# Reshaping a nanobody against a NusB-like domain

A glutamate on one of the target's helices sits against the nanobody's CDR2 loop, accepting hydrogen bonds from backbone and side chain alike. The target is a NusB/RsmB/TIM44 domain-containing protein from unclassified Alphaproteobacteria, possibly just one domain of it. Every structure and binding effect here is computed, and none is measured.

Target sequence: MVGSGQLNKDITLARISSIQGLYELEICGADDSKTMFDIINHRYEDNLDPKDTLPDKGMLGILIEGVSSNKSELDRIVSLCLDGDKSIQNIDILLLIILRAGVYELTSLNTPKPVVIDEYVKVTKSFYLGKEGGFVNGVLDKIGSNLPSIKEKFSVSG

Starting nanobody: EVQLVESGGGLVQPGGSLRLSCAASGSIYGIISSAWYRQAPGKGRELVAGIKNILSTNYADSVKGRFTISRDNAKNTLYLQMNSLRPEDTAVYYCAFEVYLDYSGRAELYWGQGTLVTVSS

A model of the two together, with the target as the first chain:
């Protein structure tokens, strides 16, 4: 049940919708993830057709709250796995937000790595027409493969 | 549904060391935070050290530089390395995990039963 739900269209829509909410939090300077969750959720409820799939409310909430409250930690992880001259400061903010969400799901949630990569490539393709999906694939794959060494670099004593 | 099993407490002399472990079992979708608290006789329960997500750690001022918190996510096990122990560290130590059991968005907080640490000559 939970495993098949990870491949469900309403969970994929929750991932996509969370990126919209996280982008609005970032750009508009909103401080309240619960308010953003309510705004995003209401947008889908206002357009109900019985045949339409809605984003899963639970997953939407988990992603908006989890990513927004762990932004600096997620950025540190992303920056360790960017190639060449790429940095947090020179990649598109929407693409960075997608990476933050993927990393959060890889590191804090029990979603299998292949599912995370496949889903965030789909998320990327819902926002971009180019080859950004391949970039997201590469970065998330590198992070997932290197999690133990990443965690060791950030172990902190009191 | 989730159970926390604590171990590692005991009697130790001042200046000594102990390592506490807390193994979380059961179905966990995600860990929001995990922490060690302590309660000395006649006192309230206080935070000792915590991990939010993977990397964000915080420590009570009284234990900074002496205690180290860590978590093995593959085993869902939280550790507290306690060095340079002092008599005022004497307390029952409790672990706590705040988790998502599934992707419904419902967070649940679980506590262990506690393990006694006594620092005494």
């Amino acid at each position: 049940m939970v495993g098949s739900g990870q491949l469900n269209k309403d969970i994929t829509l929750a991932r996509i919708s969370s990126i919209q909410g996280l982008y609005e939090l970032e750009i508009c300077g909103a401080d309240d993830s619960k308010t953003m969750f309510d705004i995003i959720n209401h947008r889908y409820e206002d357009n109900l057709d019985p045949k339409d799939t809605l984003p899963d409310k639970g997953m939407l909430g988990i992603l908006i709250e989890g990513v927004s409250s762990n932004k600096s930690e997620l950025d540190r992880i992303v920056s360790l796995c960017l190639d060449g001259d790429k940095s947090i400061q020179n990649i598109d903010i929407l693409l960075l937000i997608i990476l933050r969400a993927g990393v959060y799901e890889l590191t804090s949630l029990n979603t299998p790595k292949p599912v995370v990569i496949d889903e965030y490539v789909k998320v990327t393709k819902s926002f971009y027409l180019g080859k950004e999906g391949g970039f997201v694939n590469g970065v998330l794959d590198k992070i997932g493969s290197n999690l133990p060494s990443i965690k060791e670099k950030f172990s902190v004593s009191g | 549904e989730v159970q926390l099993v604590e171990s590692g407490g005991g009697l130790v002399q001042p200046g000594g060391s102990l390592r506490l472990s807390c193994a979380a079992s059961g179905s966990i979708y995600g860990i929001i935070s995990s922490a060690w608290y302590r309660q000395a006789p006649g006192k309230g329960r206080e935070l000792v050290a915590g991990i939010k997500n993977i990397l964000s750690t915080n420590y009570a001022d009284s234990v900074k530089g002496r205690f180290t918190i860590s978590r093995d996510n593959a085993k869902n096990t939280l550790y507290l390395q306690m060095n340079s122990l002092r008599p005022e560290d004497t307390a029952v130590y409790y672990c706590a995990f705040e988790v998502y059991l599934d992707y419904s968005g419902r967070a649940e907080l679980y506590w262990g039963q506690g393990t006694l640490v006594t620092v005494s000559s």

Numbering is sequential along each chain, not an antibody scheme, making that glutamate target E73. Nearby, CDR1 meets target S108 to T111, while CDR3 reaches target I11, M59 and I62. Each variant makes two changes to the running best, initially the starting nanobody, and is compared with it. Changed residues always belong to the binder.

## G30T and Y59I

G30 in CDR1 grazes target S108 and L109. Y59 in CDR2 hydrogen-bonds to the backbone of target V156 and rests on S157 and G158. How do two β-branched replacements fare?

Prediction: The variant is a far poorer predicted binder, with no reliable placement on the target. Isoleucine cannot make tyrosine's side-chain hydrogen bond, and threonine may restrict CDR1. Either could be responsible.

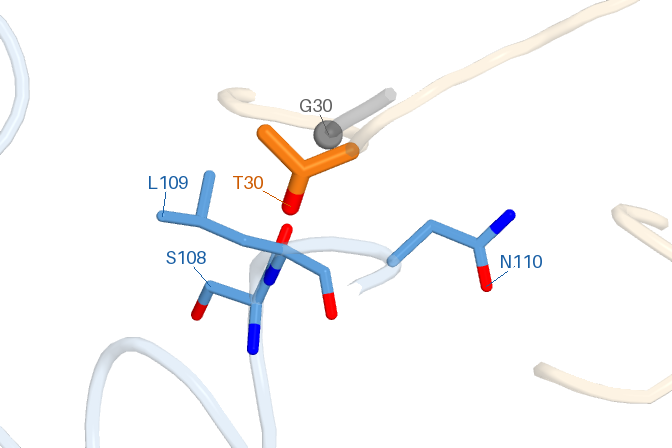
G30T, overlaid on the earlier pose near target S108, L109 and N110, with the old side chain gray, the new one orange and target residues blue. Only one of the repeated predictions is pictured each time, with dashes for its possible hydrogen bonds; the text counts only contacts that most of the models share.

## L55M and Y100I

L55 in CDR2 lies against target E73, I77 and F154, its backbone bonded to E73. Y100 in CDR3 contacts target I62. What happens with different hydrophobic side chains?

Prediction: The modelled interface deteriorates sharply, leaving the binding position uncertain. Hydrophobicity alone seems insufficient: methionine is more flexible than leucine, and isoleucine lacks tyrosine's broad face.

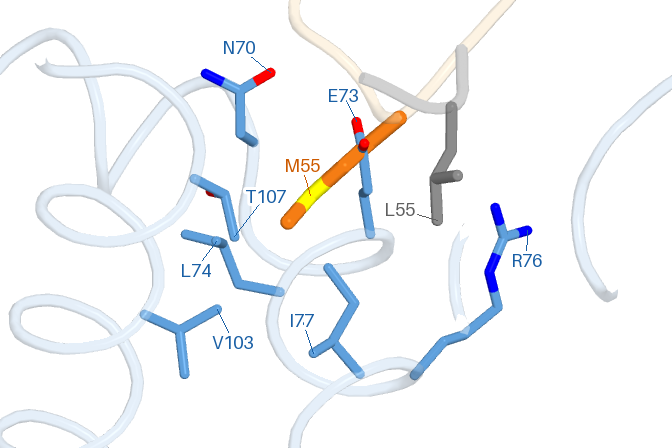
L55M, overlaid on the earlier pose near target E73, L74 and I77.

## Y29S and N53Q

Y29 in CDR1 covers target M59, I62 and L109, hydrogen-bonds to T111 and pairs backbones with N110. N53 in CDR2 touches target N70 and E73 and hydrogen-bonds to S108. What follows from shortening one and lengthening the other?

Prediction: The pair is predicted to impair binding severely, and no dependable pose emerges. Serine probably leaves the hydrophobic patch uncovered, while glutamine may misplace the amide.

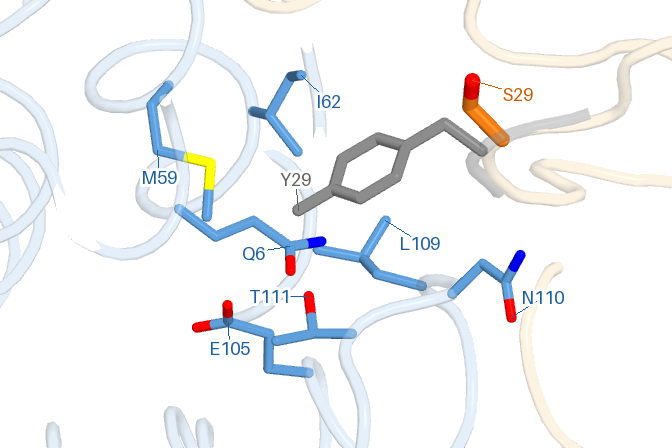
Y29S, overlaid on the earlier pose near target M59, I62 and L109.

## S56Y and Y103M

S56 in CDR2 hydrogen-bonds to target E73. Y103 in CDR3 sits on target I11 and M59, pairing backbones with M59. What does adding a ring in one loop and removing one in another do?

Prediction: The modelled interface improves greatly, and this variant becomes the running best. Y56 lies against target S72 and E73, bonding to E73 through its backbone, while M103 retains the old tyrosine's contacts. Binder N53 gains a hydrogen bond to target T107, and binder L55 reaches target I150 and K151. Fuller packing around CDR2 is a plausible cause, though neither change is tested alone.

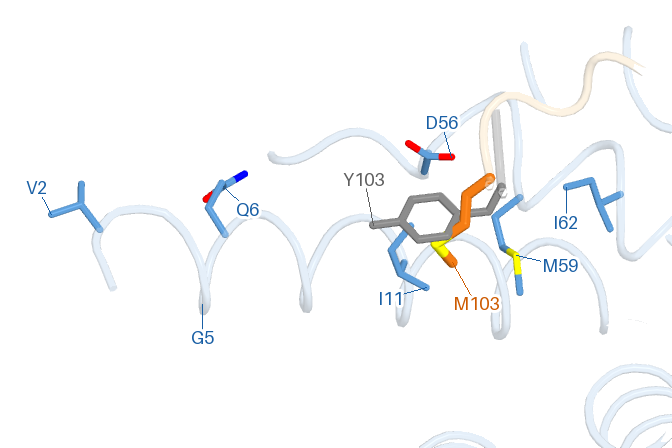
Y103M beside target I11, M59 and I62.

## L55G and M103R

L55 now contacts target E73, I77, I150, K151 and F154, and M103 rests on target I11 and M59. How do glycine and arginine serve here?

Prediction: This variant is expected to be a much weaker binder and cannot be placed with confidence. Glycine probably empties a largely hydrophobic pocket, and arginine brings charge to a nonpolar patch.

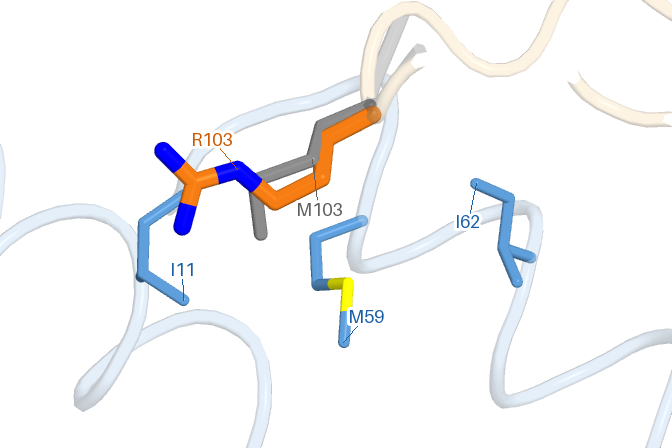
M103R beside target I11, M59 and I62.

## N53G and L55I

N53 touches target E73 and hydrogen-bonds to T107 and S108. L55 occupies the pocket by target I77 and F154. What comes of deleting one side chain and moving the other's branch point?

Prediction: The variant is a better predicted binder and takes over as the running best. G53 only brushes target N70 and E73. I55 keeps target E73, I77 and F154 but loses I150 and K151. Binder I54 trades target I77 and K151 for E73 and L74, and binder K52 loses a hydrogen bond to target S69. These contacts do not explain the gain; glycine may let the loop settle with less strain.

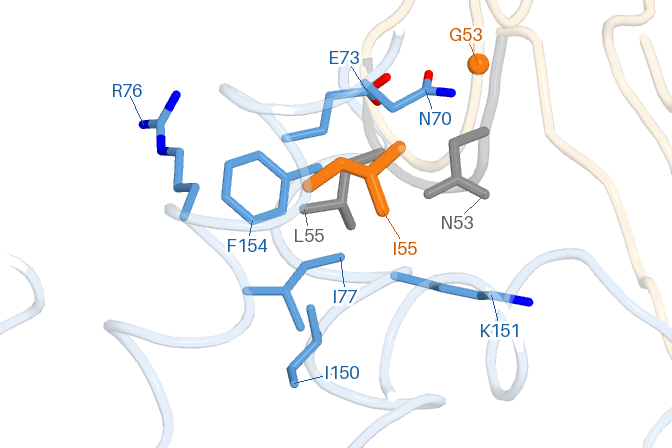
L55I and N53G near target N70, E73, I77 and F154.

## G53D and D102E

G53 lies lightly against target N70 and E73, and D102 in CDR3 skims target I62. What is the effect of adding one carboxylate and extending another?

Prediction: Together they are predicted to diminish binding greatly, with no trustworthy pose. Repulsion between D53 and target E73 is the likelier cause, since D102E preserves charge.

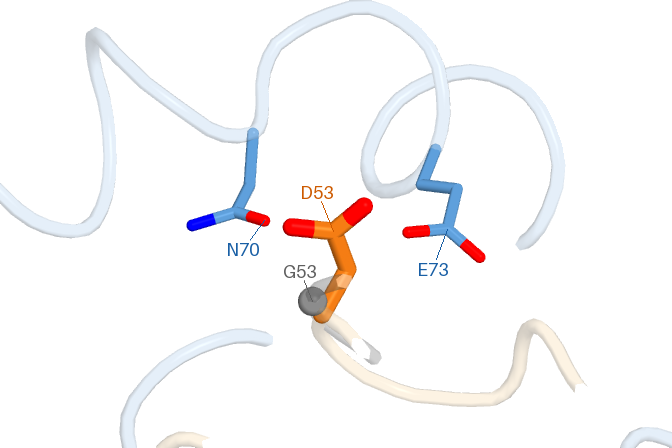
G53D beside target N70 and E73.

## I55P and Y100S

I55 contacts target I77 and F154 and bonds to E73 through its backbone. Y100 leans on target I62. How do proline and serine compare?

Prediction: The modelled interface deteriorates badly, and the nanobody finds no convincing position. Proline has no backbone NH to offer target E73, and serine is probably too small to cover I62.

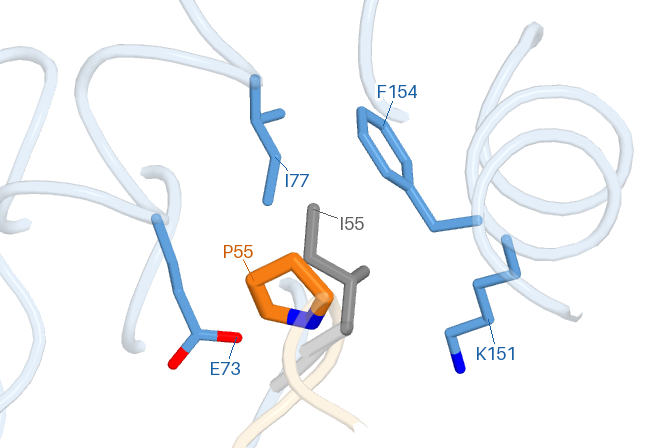
I55P, overlaid on the earlier pose near target E73, I77 and F154.

## Y100W and G105W

Y100 contacts target I62, while G105, also in CDR3, hardly reaches target G58 and I62. What do two tryptophans do to this loop?

Prediction: They are predicted to boost binding, giving a new running best. W100 keeps target I62 and adds a hydrogen bond to target Y104. W105 spreads across target K34, F37, G58, G61 and I62, hydrogen-bonding to E65 and the G61 backbone. The target's glycines probably leave room for a flat ring against the helix.

Elsewhere, binder K52 regains target S69 and forms a salt bridge with E73, while binder Y59, K64 and T68 lose contacts with the target's tail. The credit cannot be split between the tryptophans.

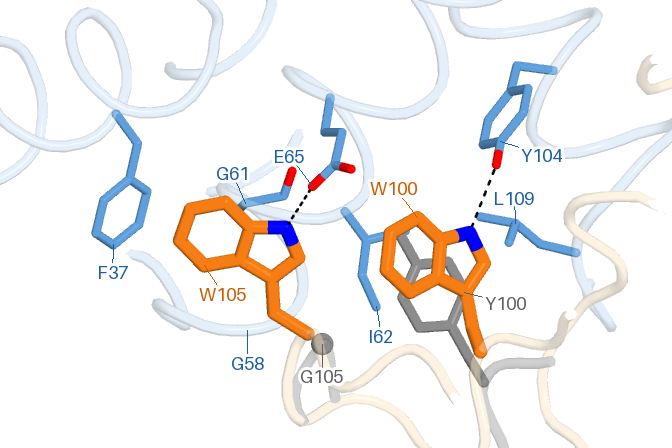
G105W and Y100W near target F37, G61, I62, E65 and Y104.

## G30D and W100M

G30 grazes target S108 and L109. W100 contacts target I62 and hydrogen-bonds to Y104. How do aspartate and methionine fare?

Prediction: The result is a far poorer predicted binder with no settled pose. Methionine offers neither a ring nor tryptophan's hydrogen-bond donor, and aspartate may disturb CDR1.

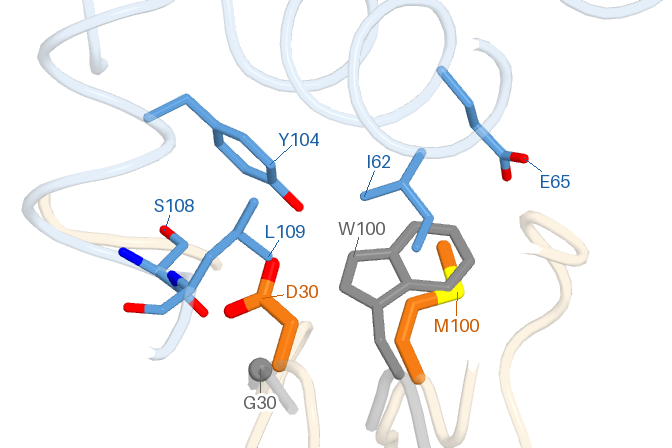
W100M and G30D, overlaid on the earlier pose near target I62, Y104 and L109.

## G30H and Y56S

G30 sits beside target S108 and L109. Y56 now contacts target S72, E73, R76 and F154. What happens when 30 gains a ring and 56 returns to serine?

Prediction: A much weaker binder is expected, and its placement is unreliable. Serine gives up the ring's packing, but it supported a pose in the starting design, so histidine may be the larger problem.

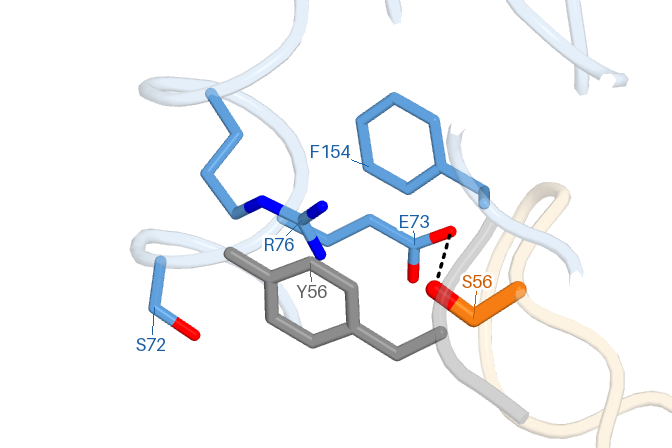
Y56S beside target S72, E73, R76 and F154.

## G30R and G53I

G30 has only slight contact with target S108 and L109, while G53 now makes a backbone hydrogen bond to target E73. What do large side chains do at these glycines?

Prediction: The modelled interface deteriorates drastically, leaving no credible pose. Both positions may need backbone angles that these residues disfavor; β-branched isoleucine is especially restrictive.

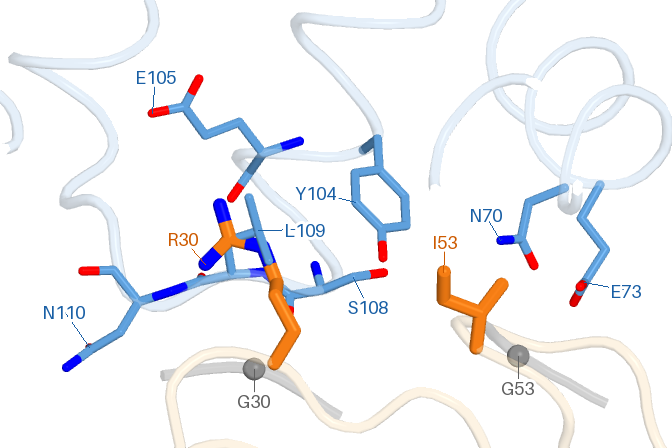
G53I and G30R, overlaid on the earlier pose near target N70, E73, S108 and L109.

## W100K and W105Y

Both tryptophans rest on target I62, with W100 bonded to target Y104 and W105 to G61 and E65. How do lysine and tyrosine compare?

Prediction: The changes are predicted to impair binding heavily, and the pose becomes uncertain. Lysine probably covers I62 poorly. Tyrosine is smaller than tryptophan and places its donor differently, but its own effect is unresolved.

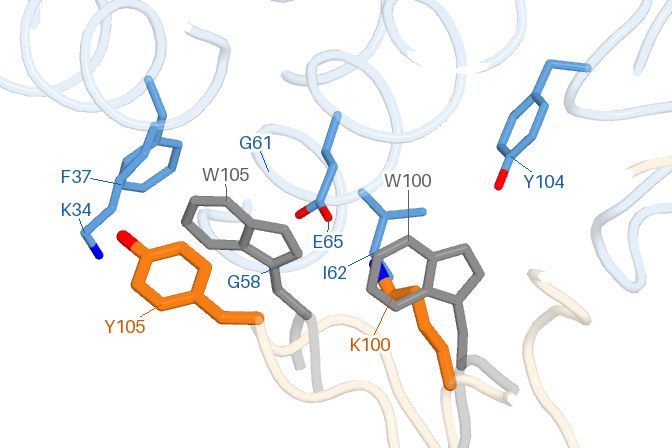
W105Y and W100K, overlaid on the earlier pose near target F37, I62, E65 and Y104.

## Y56A and S104K

Y56 lies against target S72, E73, R76 and F154. Binder S104 in CDR3 brushes target G58 and I62. What follows from trimming the first and adding charge to the second?

Prediction: This variant is a poorer predicted binder, though it keeps a defined pose. A56 retains only its contact and backbone bond with target E73, and K104 just reaches target G58. Binder K52 loses its links to target S69 and E73. The ring at 56 therefore seems helpful but not essential for docking.

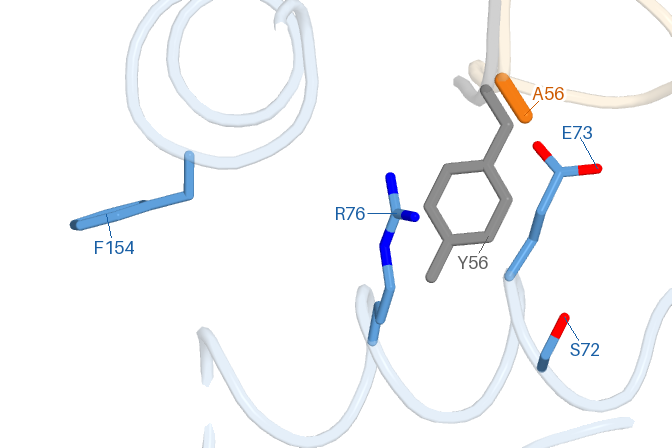
Y56A beside target S72, E73, R76 and F154.

## I28N and W100V

I28 in CDR1 scarcely meets target N110, and W100 engages target I62 and Y104. How do asparagine and valine serve?

Prediction: They are predicted to diminish binding steeply, with no reliable placement. Valine likely lacks the reach of an aromatic ring, although I28 could also support CDR1's shape.

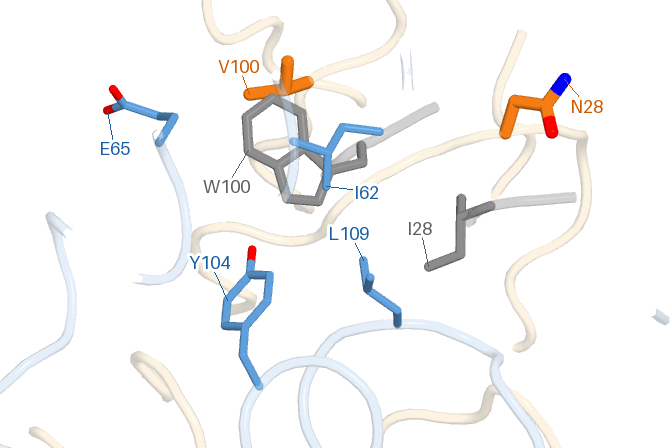
W100V and I28N near target I62, Y104 and L109.

## Y29D and G53A

Y29 covers target M59, I62 and L109, and the G53 backbone bonds to target E73. What do a carboxylate and a methyl group do here?

Prediction: The variant is expected to be a far weaker binder and has no dependable pose. Aspartate seems ill-suited to the hydrophobic patch. Alanine may also hinder a turn that accepts glycine or asparagine, both tolerant of unusual backbone angles.

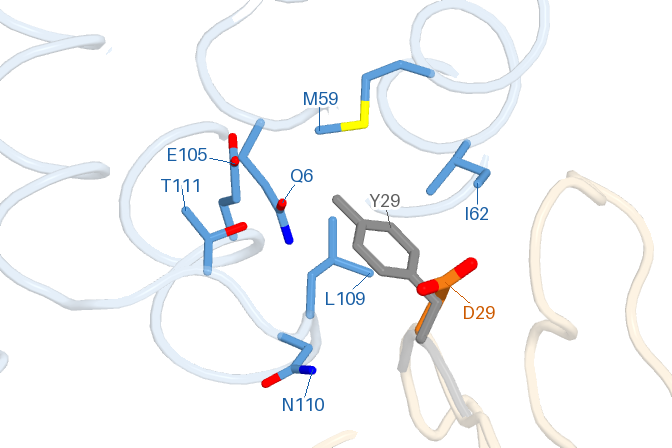
Y29D, overlaid on the earlier pose near target M59, I62 and L109.

## I54T and T57N

In CDR2, I54 contacts target E73, L74, I77 and T107, its backbone bonded to E73. T57 skims target F154. How do threonine and asparagine fare?

Prediction: The modelled interface deteriorates severely, and no position is convincing. Threonine probably underfills the hydrophobic groove and introduces a hydroxyl there, though T57N may contribute.

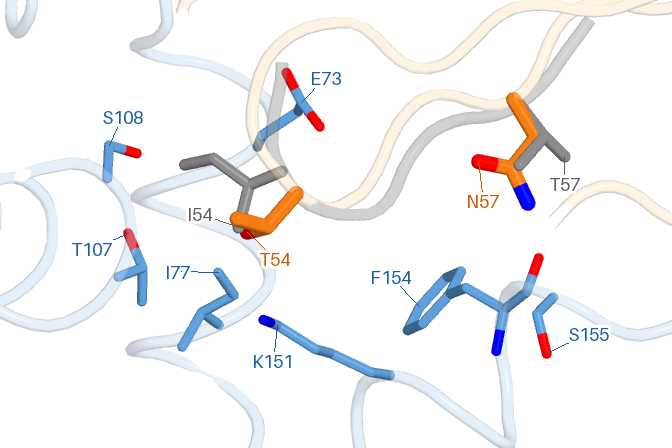
I54T and T57N, overlaid on the earlier pose near target E73, I77, T107 and F154.

## The best design

The variant that introduces Y100W and G105W is the best overall, and it also carries S56Y, Y103M, N53G and L55I. It is a far better predicted binder than the starting nanobody, with a confidently modelled interface.

Final nanobody: EVQLVESGGGLVQPGGSLRLSCAASGSIYGIISSAWYRQAPGKGRELVAGIKGIIYTNYADSVKGRFTISRDNAKNTLYLQMNSLRPEDTAVYYCAFEVWLDMSWRAELYWGQGTLVTVSS

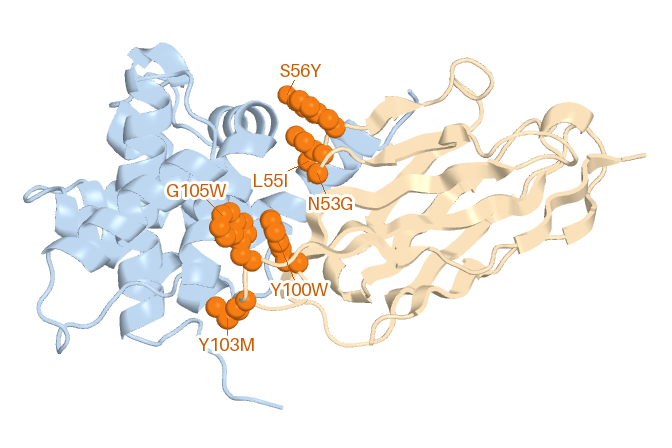
The whole final complex, with the target pale blue, the binder pale orange and side chains that differ from the start as orange spheres.

## What this target wants

The predictions favor a CDR2 that wraps around target E73, with backbone hydrogen bonds from binder residues 53 to 56 and a salt bridge from K52. They favor glycine at 53, branched hydrophobic side chains at 54 and 55 against target L74, I77 and F154, and tyrosine at 56 over target S72 and R76.

Around target I62, they favor aromatic rings: binder Y29 beside target M59 and L109, W100 bonded to target Y104, and W105 across target G58 and G61. Methionine at 103 suits target I11 and M59. CDR1 also pairs backbones with target S108 and N110, while several contacts with the target's tail appear dispensable.

Because changes come in pairs, the warnings are inferences. The predictions argue against replacing binder G30, losing the ring at 29 or 100, putting acid at 53, using glycine, proline or methionine at 55, and bringing polar or charged side chains to 54 or 103.